# Side-chain edits in a minibinder against a bacterial response regulatory domain

A protein surface that mixes exposed nonpolar side chains with charged ones poses a problem of fit and solvation: a partner has to cover the former without stripping water from charges it cannot pair. Here that surface belongs to a bacterial response regulatory domain-containing protein, and the partner is a helical minibinder of 78 residues. All structures and effects on binding described here are computed, and none is measured.

Target sequence, possibly a single domain of the protein: MVIMPQKKILVIDDEVIWHRLLEKLLCPLGYLVYAAASCADGIRLAGEVHPDCIVLDFHLQDGDAVSVCTAIRGNRAIGRTPILIFSSDLAAEIEAYSSCRANGFLHKGAGVMAGVCVAIKDILASTVSEPRES

Starting binder sequence: MVRLLRRLLRRAKRQIKRMKAQSNPEDAHLIEILEFLAEQAQEQLDEYERHGVPLSSLTVTLIAIIYVLIDEFKRRNQ

Folding the sequences together gives this model.
Amino acid sequence: MVIMPQKKILVIDDEVIWHRLLEKLLCPLGYLVYAAASCADGIRLAGEVHPDCIVLDFHLQDGDAVSVCTAIRGNRAIGRTPILIFSSDLAAEIEAYSSCRANGFLHKGAGVMAGVCVAIKDILASTVSEPRES
Amino acid sequence: MVRLLRRLLRRAKRQIKRMKAQSNPEDAHLIEILEFLAEQAQEQLDEYERHGVPLSSLTVTLIAIIYVLIDEFKRRNQ
């Protein structure tokens, strides 16, 4: 029996509200959602879970997205993991691509509900091969 | 500012209630998300008022998301 692997999404955000919202949006779509509330916990959990995509807040209590991305990119096991920066700070978009080597940026604004599910799906389709037969 | 946000949230809750009363099973998940967001926004307003903290961007963001989702729901059910 062949079981399609569920994609794992790691959410790193110091506000629990975003963890719960993203769980409600993504779990019904078949994703396994893991959550961390700090840079340190996020980096540790990424190494343990090997997520297929990381949704990362730019500003965290114990650091910022640059420090998390540096740690992820430096870990050979998970260094190529797609990262979507998810931030209320519109000014962070340039730094997300330049310093974090993020695969996408999404603003925590009015369009988040429509955008986050699409952005994750697009990132997974472009950076992680899916087991599909034509 | 807080009074305006409370008024906007109260209006949103009334719209969510109407949507819930008239929704079909396909809308149940969206209604659950809207109710969750409204509860979180209310809790933020209560904490903000209690502590006298300056304007919370999270609260404004949550209410904005609620209104966009209500509008999208109404558009799709037209």

Each mutant is made from, and compared with, the best design so far, called the parent. The first parent is the starting binder, which has no reliably predicted position on the target.

## 1. I33N

Ile33, in binder helix 2, becomes asparagine; its contacts in the parent cannot be assigned. The mutant underperforms in silico and is set aside. Its placement is also uncertain, so no contact explains the result, although a loss of nonpolar surface may contribute.

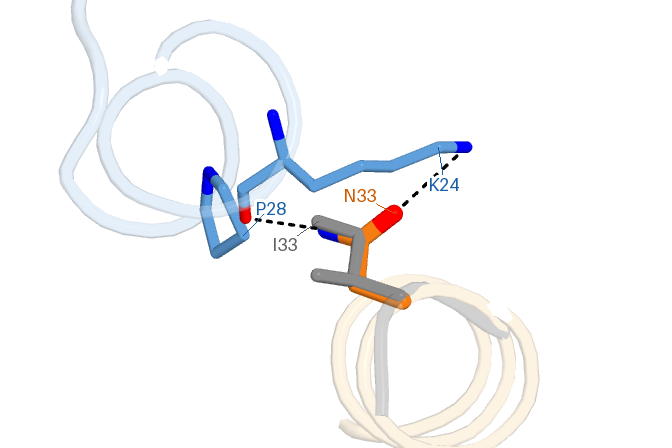
I33N near target Lys24 and Pro28, with the old side chain in gray, the new one in orange and target residues in blue. In every panel, a dashed line is a polar contact in that particular model; the text counts only contacts that most of the models share.

## 2. A64Q

Glutamine replaces Ala64 in binder helix 3, again with no dependable parent contacts for reference. Computed binding goes up, and A64Q is carried forward. The binder now takes a defined position, yet Gln64 makes no consistent contact with the target. The longer, polar side chain may act indirectly, perhaps by influencing which helical face meets the site.

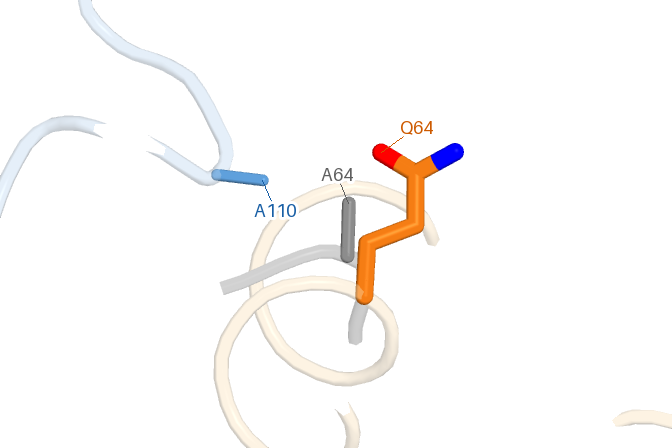
A64Q with target Ala110.

## 3. L62W

Leu62 of binder helix 3, which rests against target Ile17, is changed to tryptophan. The edit is computed to be strongly unfavorable, and leucine stays. The mutant cannot be placed with confidence, possibly because a rigid indole does not fit the space that leucine occupies.

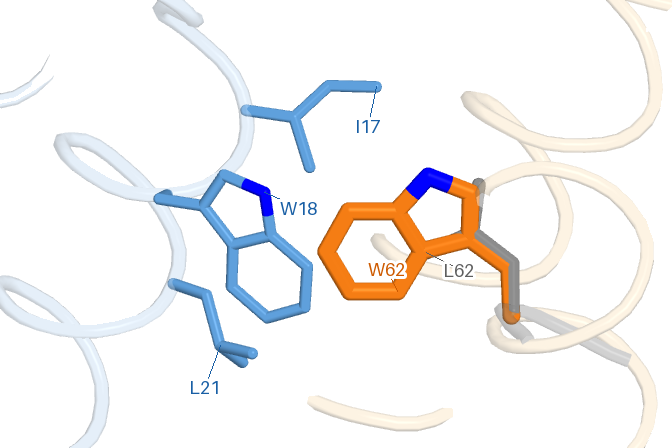
L62W with target Ile17, Trp18 and Leu21.

## 4. L37P

Proline is introduced in binder helix 2 at Leu37, which contacts target Leu21. Computed binding goes down sharply, leaving the parent unchanged. No reliable complex emerges. The edit probably sacrifices leucine's fit against the target, and proline, lacking a backbone amide hydrogen, may also disrupt the helix.

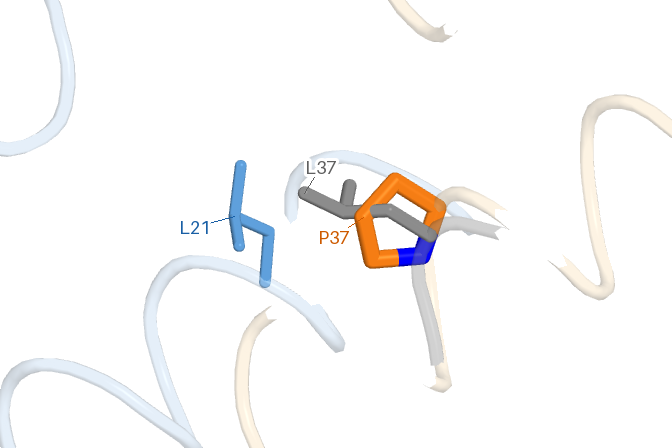
L37P with target Leu21.

## 5. L69I

Leu69 in binder helix 3 touches target Met113 and is exchanged for its isomer, isoleucine. This mutant outperforms the parent in silico and replaces it. Ile69 still meets target Met113, while binder Ile65 loses contact with target Gly109. Branching nearer the backbone may suit the methionine better, but the contacts alone do not explain the gain.

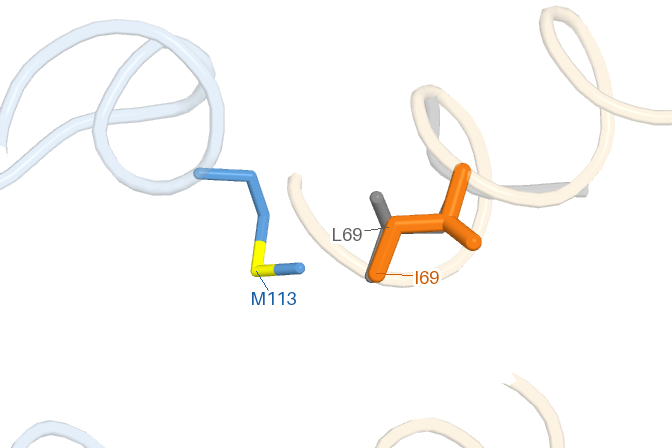
L69I with target Met113.

## 6. I65V

Ile65 of binder helix 3, seated against target Trp18, Val112 and Met113, is shortened to valine. The mutant underperforms by a wide margin in silico and is dropped. Its binding geometry is unresolved. Valine keeps the β-branch but has one carbon fewer, suggesting that isoleucine's full reach helps span these nonpolar residues.

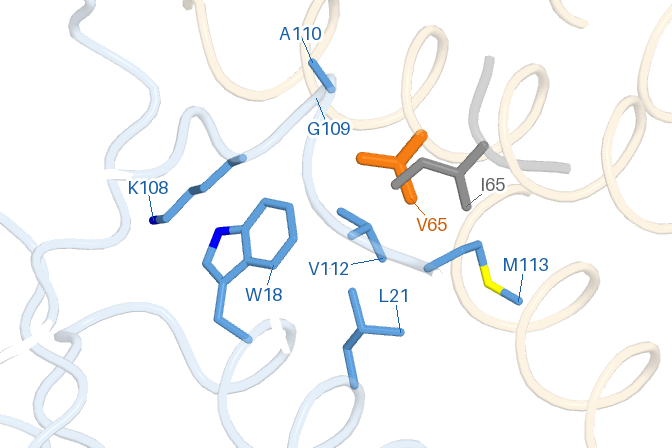
I65V with nearby target residues, including Trp18, Val112 and Met113.

## 7. I65L

Binder Ile65, with the same contacts to target Trp18, Val112 and Met113, now becomes leucine. Computed binding goes down steeply, so isoleucine is retained. Leu65 touches target Gly109 and Val112 but no longer Trp18 or Met113, and binder His29 loses target Pro28. Because the isomers are of similar volume, shape appears to matter here as well as size.

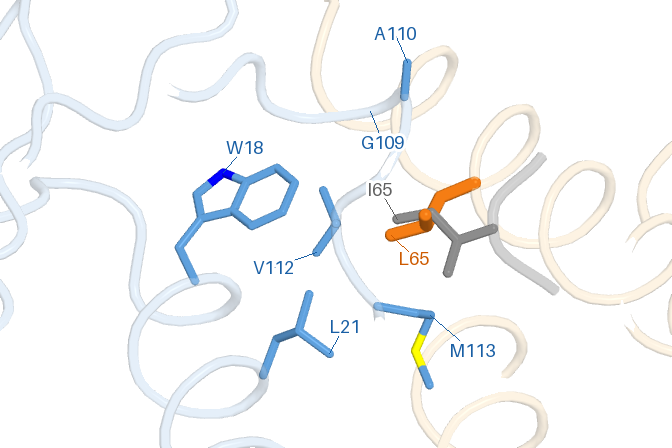
I65L with nearby target residues, including Trp18, Gly109, Val112 and Met113.

## 8. F36W

Tryptophan replaces Phe36 of binder helix 2, which lies across target Arg20, Leu21 and Lys24. The edit is computed to be unfavorable and is not kept. Trp36 holds those contacts and adds target Ile17, but binder Glu32 loses its salt bridge to target Lys24, and binder Leu37 parts from target Leu21. The larger ring seems to gain surface at its neighbors' expense.

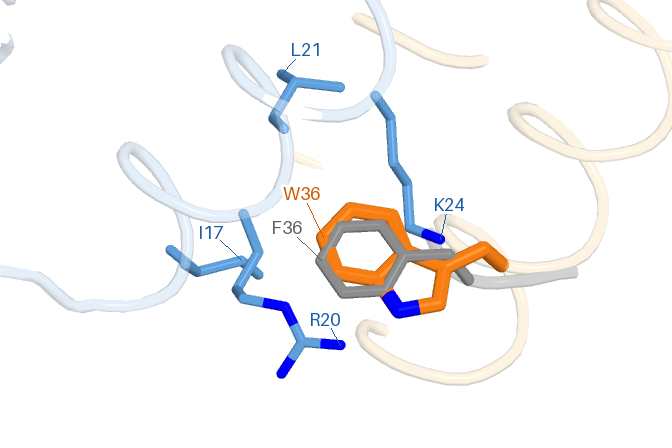
F36W with target Ile17, Arg20, Leu21 and Lys24.

## 9. L62I

Binder Leu62, in contact with target Ile17, is changed to isoleucine. In silico, the mutant greatly underperforms the parent, which stands. No dependable arrangement is predicted. With size and hydrophobicity nearly unchanged, the likely cause is the shift of the branch point toward the backbone.

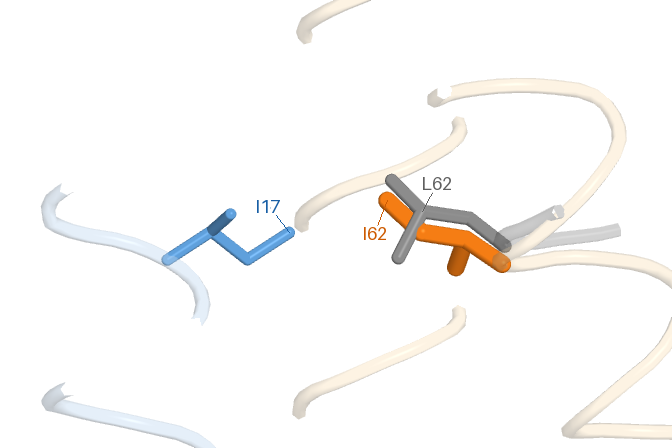
L62I with target Ile17.

## 10. L34A

Leu34 of binder helix 2, which has no persistent contact with the target, is trimmed to alanine. Computed binding goes up markedly, and this mutant becomes the parent. Ala34 does not engage the target either, but binder Leu58 gains a contact with target Glu15. A small, helix-favoring residue may let the binder's helices settle into a better arrangement against the site.

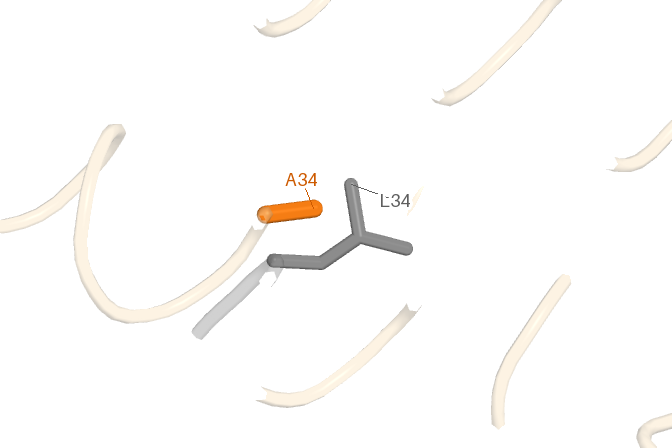
L34A, with no target residue near enough to be drawn.

## 11. R6K

Lysine takes the place of Arg6 in binder helix 1, a residue without a consistent target partner. Computed binding is essentially unchanged, and the parent is kept. Lys6 likewise finds no partner, and the contact between binder Leu58 and target Glu15 disappears. Conserving charge outside the interface probably matters little, and that contact seems dispensable on its own.

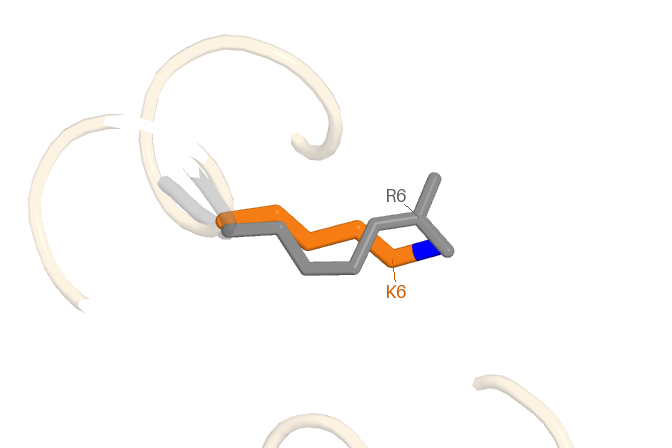
R6K, with no target residue within drawing range.

## 12. L37Q

Binder Leu37, which sits against target Leu21, becomes glutamine. The mutant underperforms in silico and is not carried forward. The binder docks differently, with Gln37 against target Met113. A polar amide is presumably a poor substitute for the close fit between two leucines.

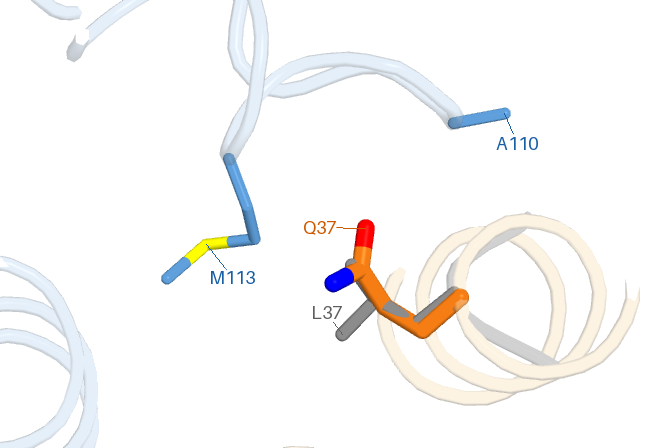
L37Q with target Ala110 and Met113.

## 13. L37M

Methionine is substituted for binder Leu37, the neighbor of target Leu21. The edit is computed to be highly unfavorable, and leucine remains. The mutant has no well-defined position on the target. Together with the proline and glutamine results, this suggests that the position depends on leucine's branched shape, which a flexible nonpolar chain does not reproduce.

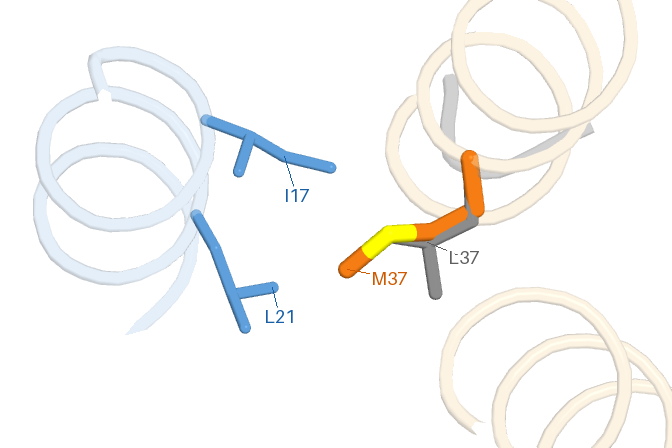
L37M with target Ile17 and Leu21.

## 14. T61V

Thr61 of binder helix 3 leans on target Trp18, and the edit to valine swaps its hydroxyl for a methyl group. Computed binding goes down substantially, so threonine is kept. Val61 still touches target Trp18, while binder Leu58 loses target Glu15. R6K loses the same contact without penalty, so the contacts do not account for this result. The hydroxyl may support local solvation or helix geometry.

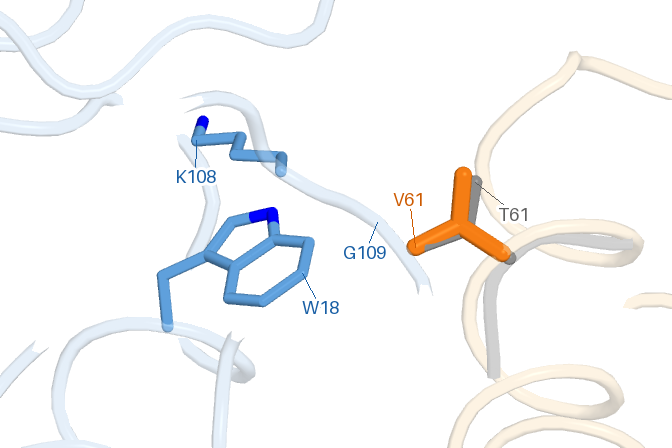
T61V with target Trp18, Lys108 and Gly109.

## 15. L62Y

Tyrosine replaces binder Leu62 at its contact with target Ile17. This mutant underperforms in silico, and the parent stays. The binder adopts another orientation, in which Tyr62 only grazes target Leu25 and Ala114. As with tryptophan, an aromatic ring seems ill matched to the original space.

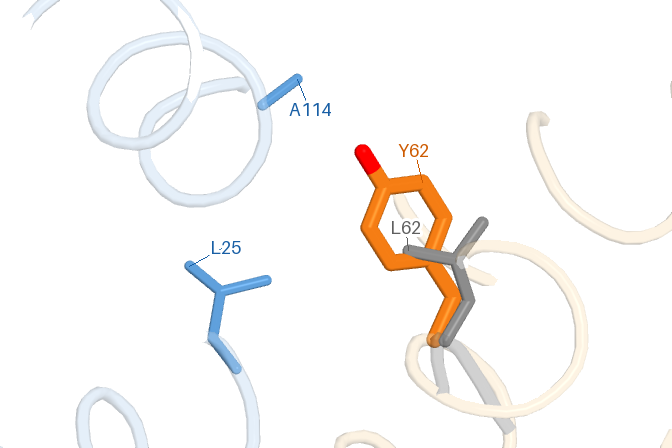
L62Y with target Leu25 and Ala114.

## 16. L62V

Binder Leu62, adjoining target Ile17, is reduced to valine. Computed binding goes down by a large margin, and the edit is discarded. The complex cannot be modelled reliably. Valine is shorter than leucine and β-branched like isoleucine, so it may lack both the reach and the shape for this contact.

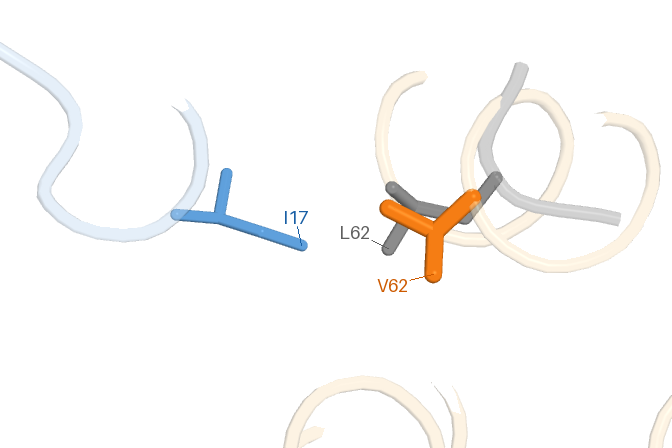
L62V with target Ile17.

## 17. L62R

Arginine is introduced at binder Leu62, whose partner is target Ile17. The edit is computed to be unfavorable and is not adopted. The binder shifts to a different placement, where Arg62 has no lasting target contact. A long, charged side chain probably prefers water to the nonpolar surface that leucine covers.

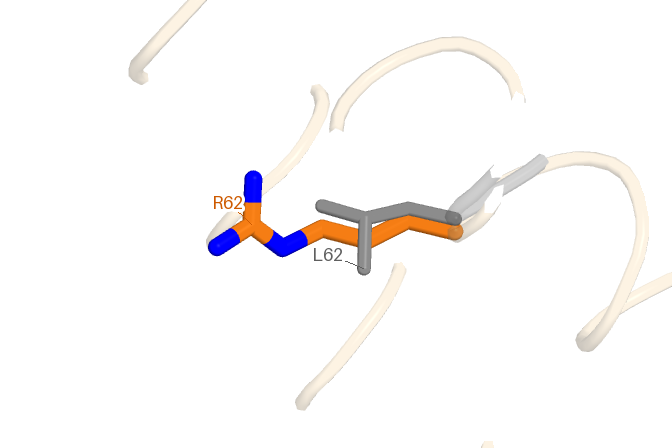
L62R, with no target residue close enough to be shown.

## Final design and what the predictions favor

The best design overall is L34A/A64Q/L69I, which far outperforms the starting binder in silico and has a confidently predicted interface.

Final binder sequence: MVRLLRRLLRRAKRQIKRMKAQSNPEDAHLIEIAEFLAEQAQEQLDEYERHGVPLSSLTVTLIQIIYVIIDEFKRRNQ

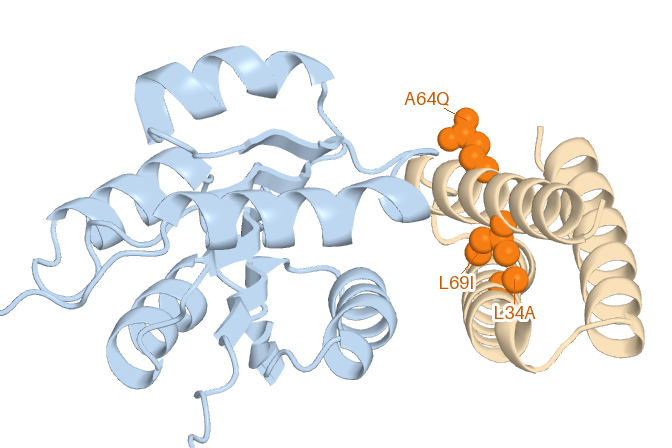
The whole final complex, with the target in pale blue, the binder in pale orange and the side chains changed by L34A/A64Q/L69I as orange spheres.

The predictions favor a closely fitted, largely nonpolar face built from binder helices 2 and 3. On helix 2, Leu37 meets target Leu21, Ile33 meets target Met113, and Phe36 spreads over target Ile17, Arg20, Leu21 and Lys24. Polar residues complete this side: binder Glu32 forms a salt bridge with target Lys24, binder His29 rests on that lysine and hydrogen-bonds to its backbone, and binder Gln40 touches target Ile17.

On binder helix 3, Ile65 spans target Trp18, Val112 and Met113, Leu62 covers target Ile17, and Thr61 lies against target Trp18. Binder Leu58 reaches target Glu15, Ile17 and Trp18, while binder Val68 and Ile69 contact target Ala110 and Met113, respectively.

Among the residues tried in the binder, the predictions favor leucine at 37 and 62, isoleucine at 33, 65 and 69, phenylalanine at 36 and threonine at 61. Alanine at 34 and glutamine at 64 appear to help without steady contact of their own. The predictions disfavor larger rings at 36 and 62, proline at 37, and polar or charged replacements at 33, 37 and 62. Even conservative swaps at 37, 61, 62 and 65 carry large computed penalties, so these positions appear to need a particular side chain, and hydrophobicity alone is not enough.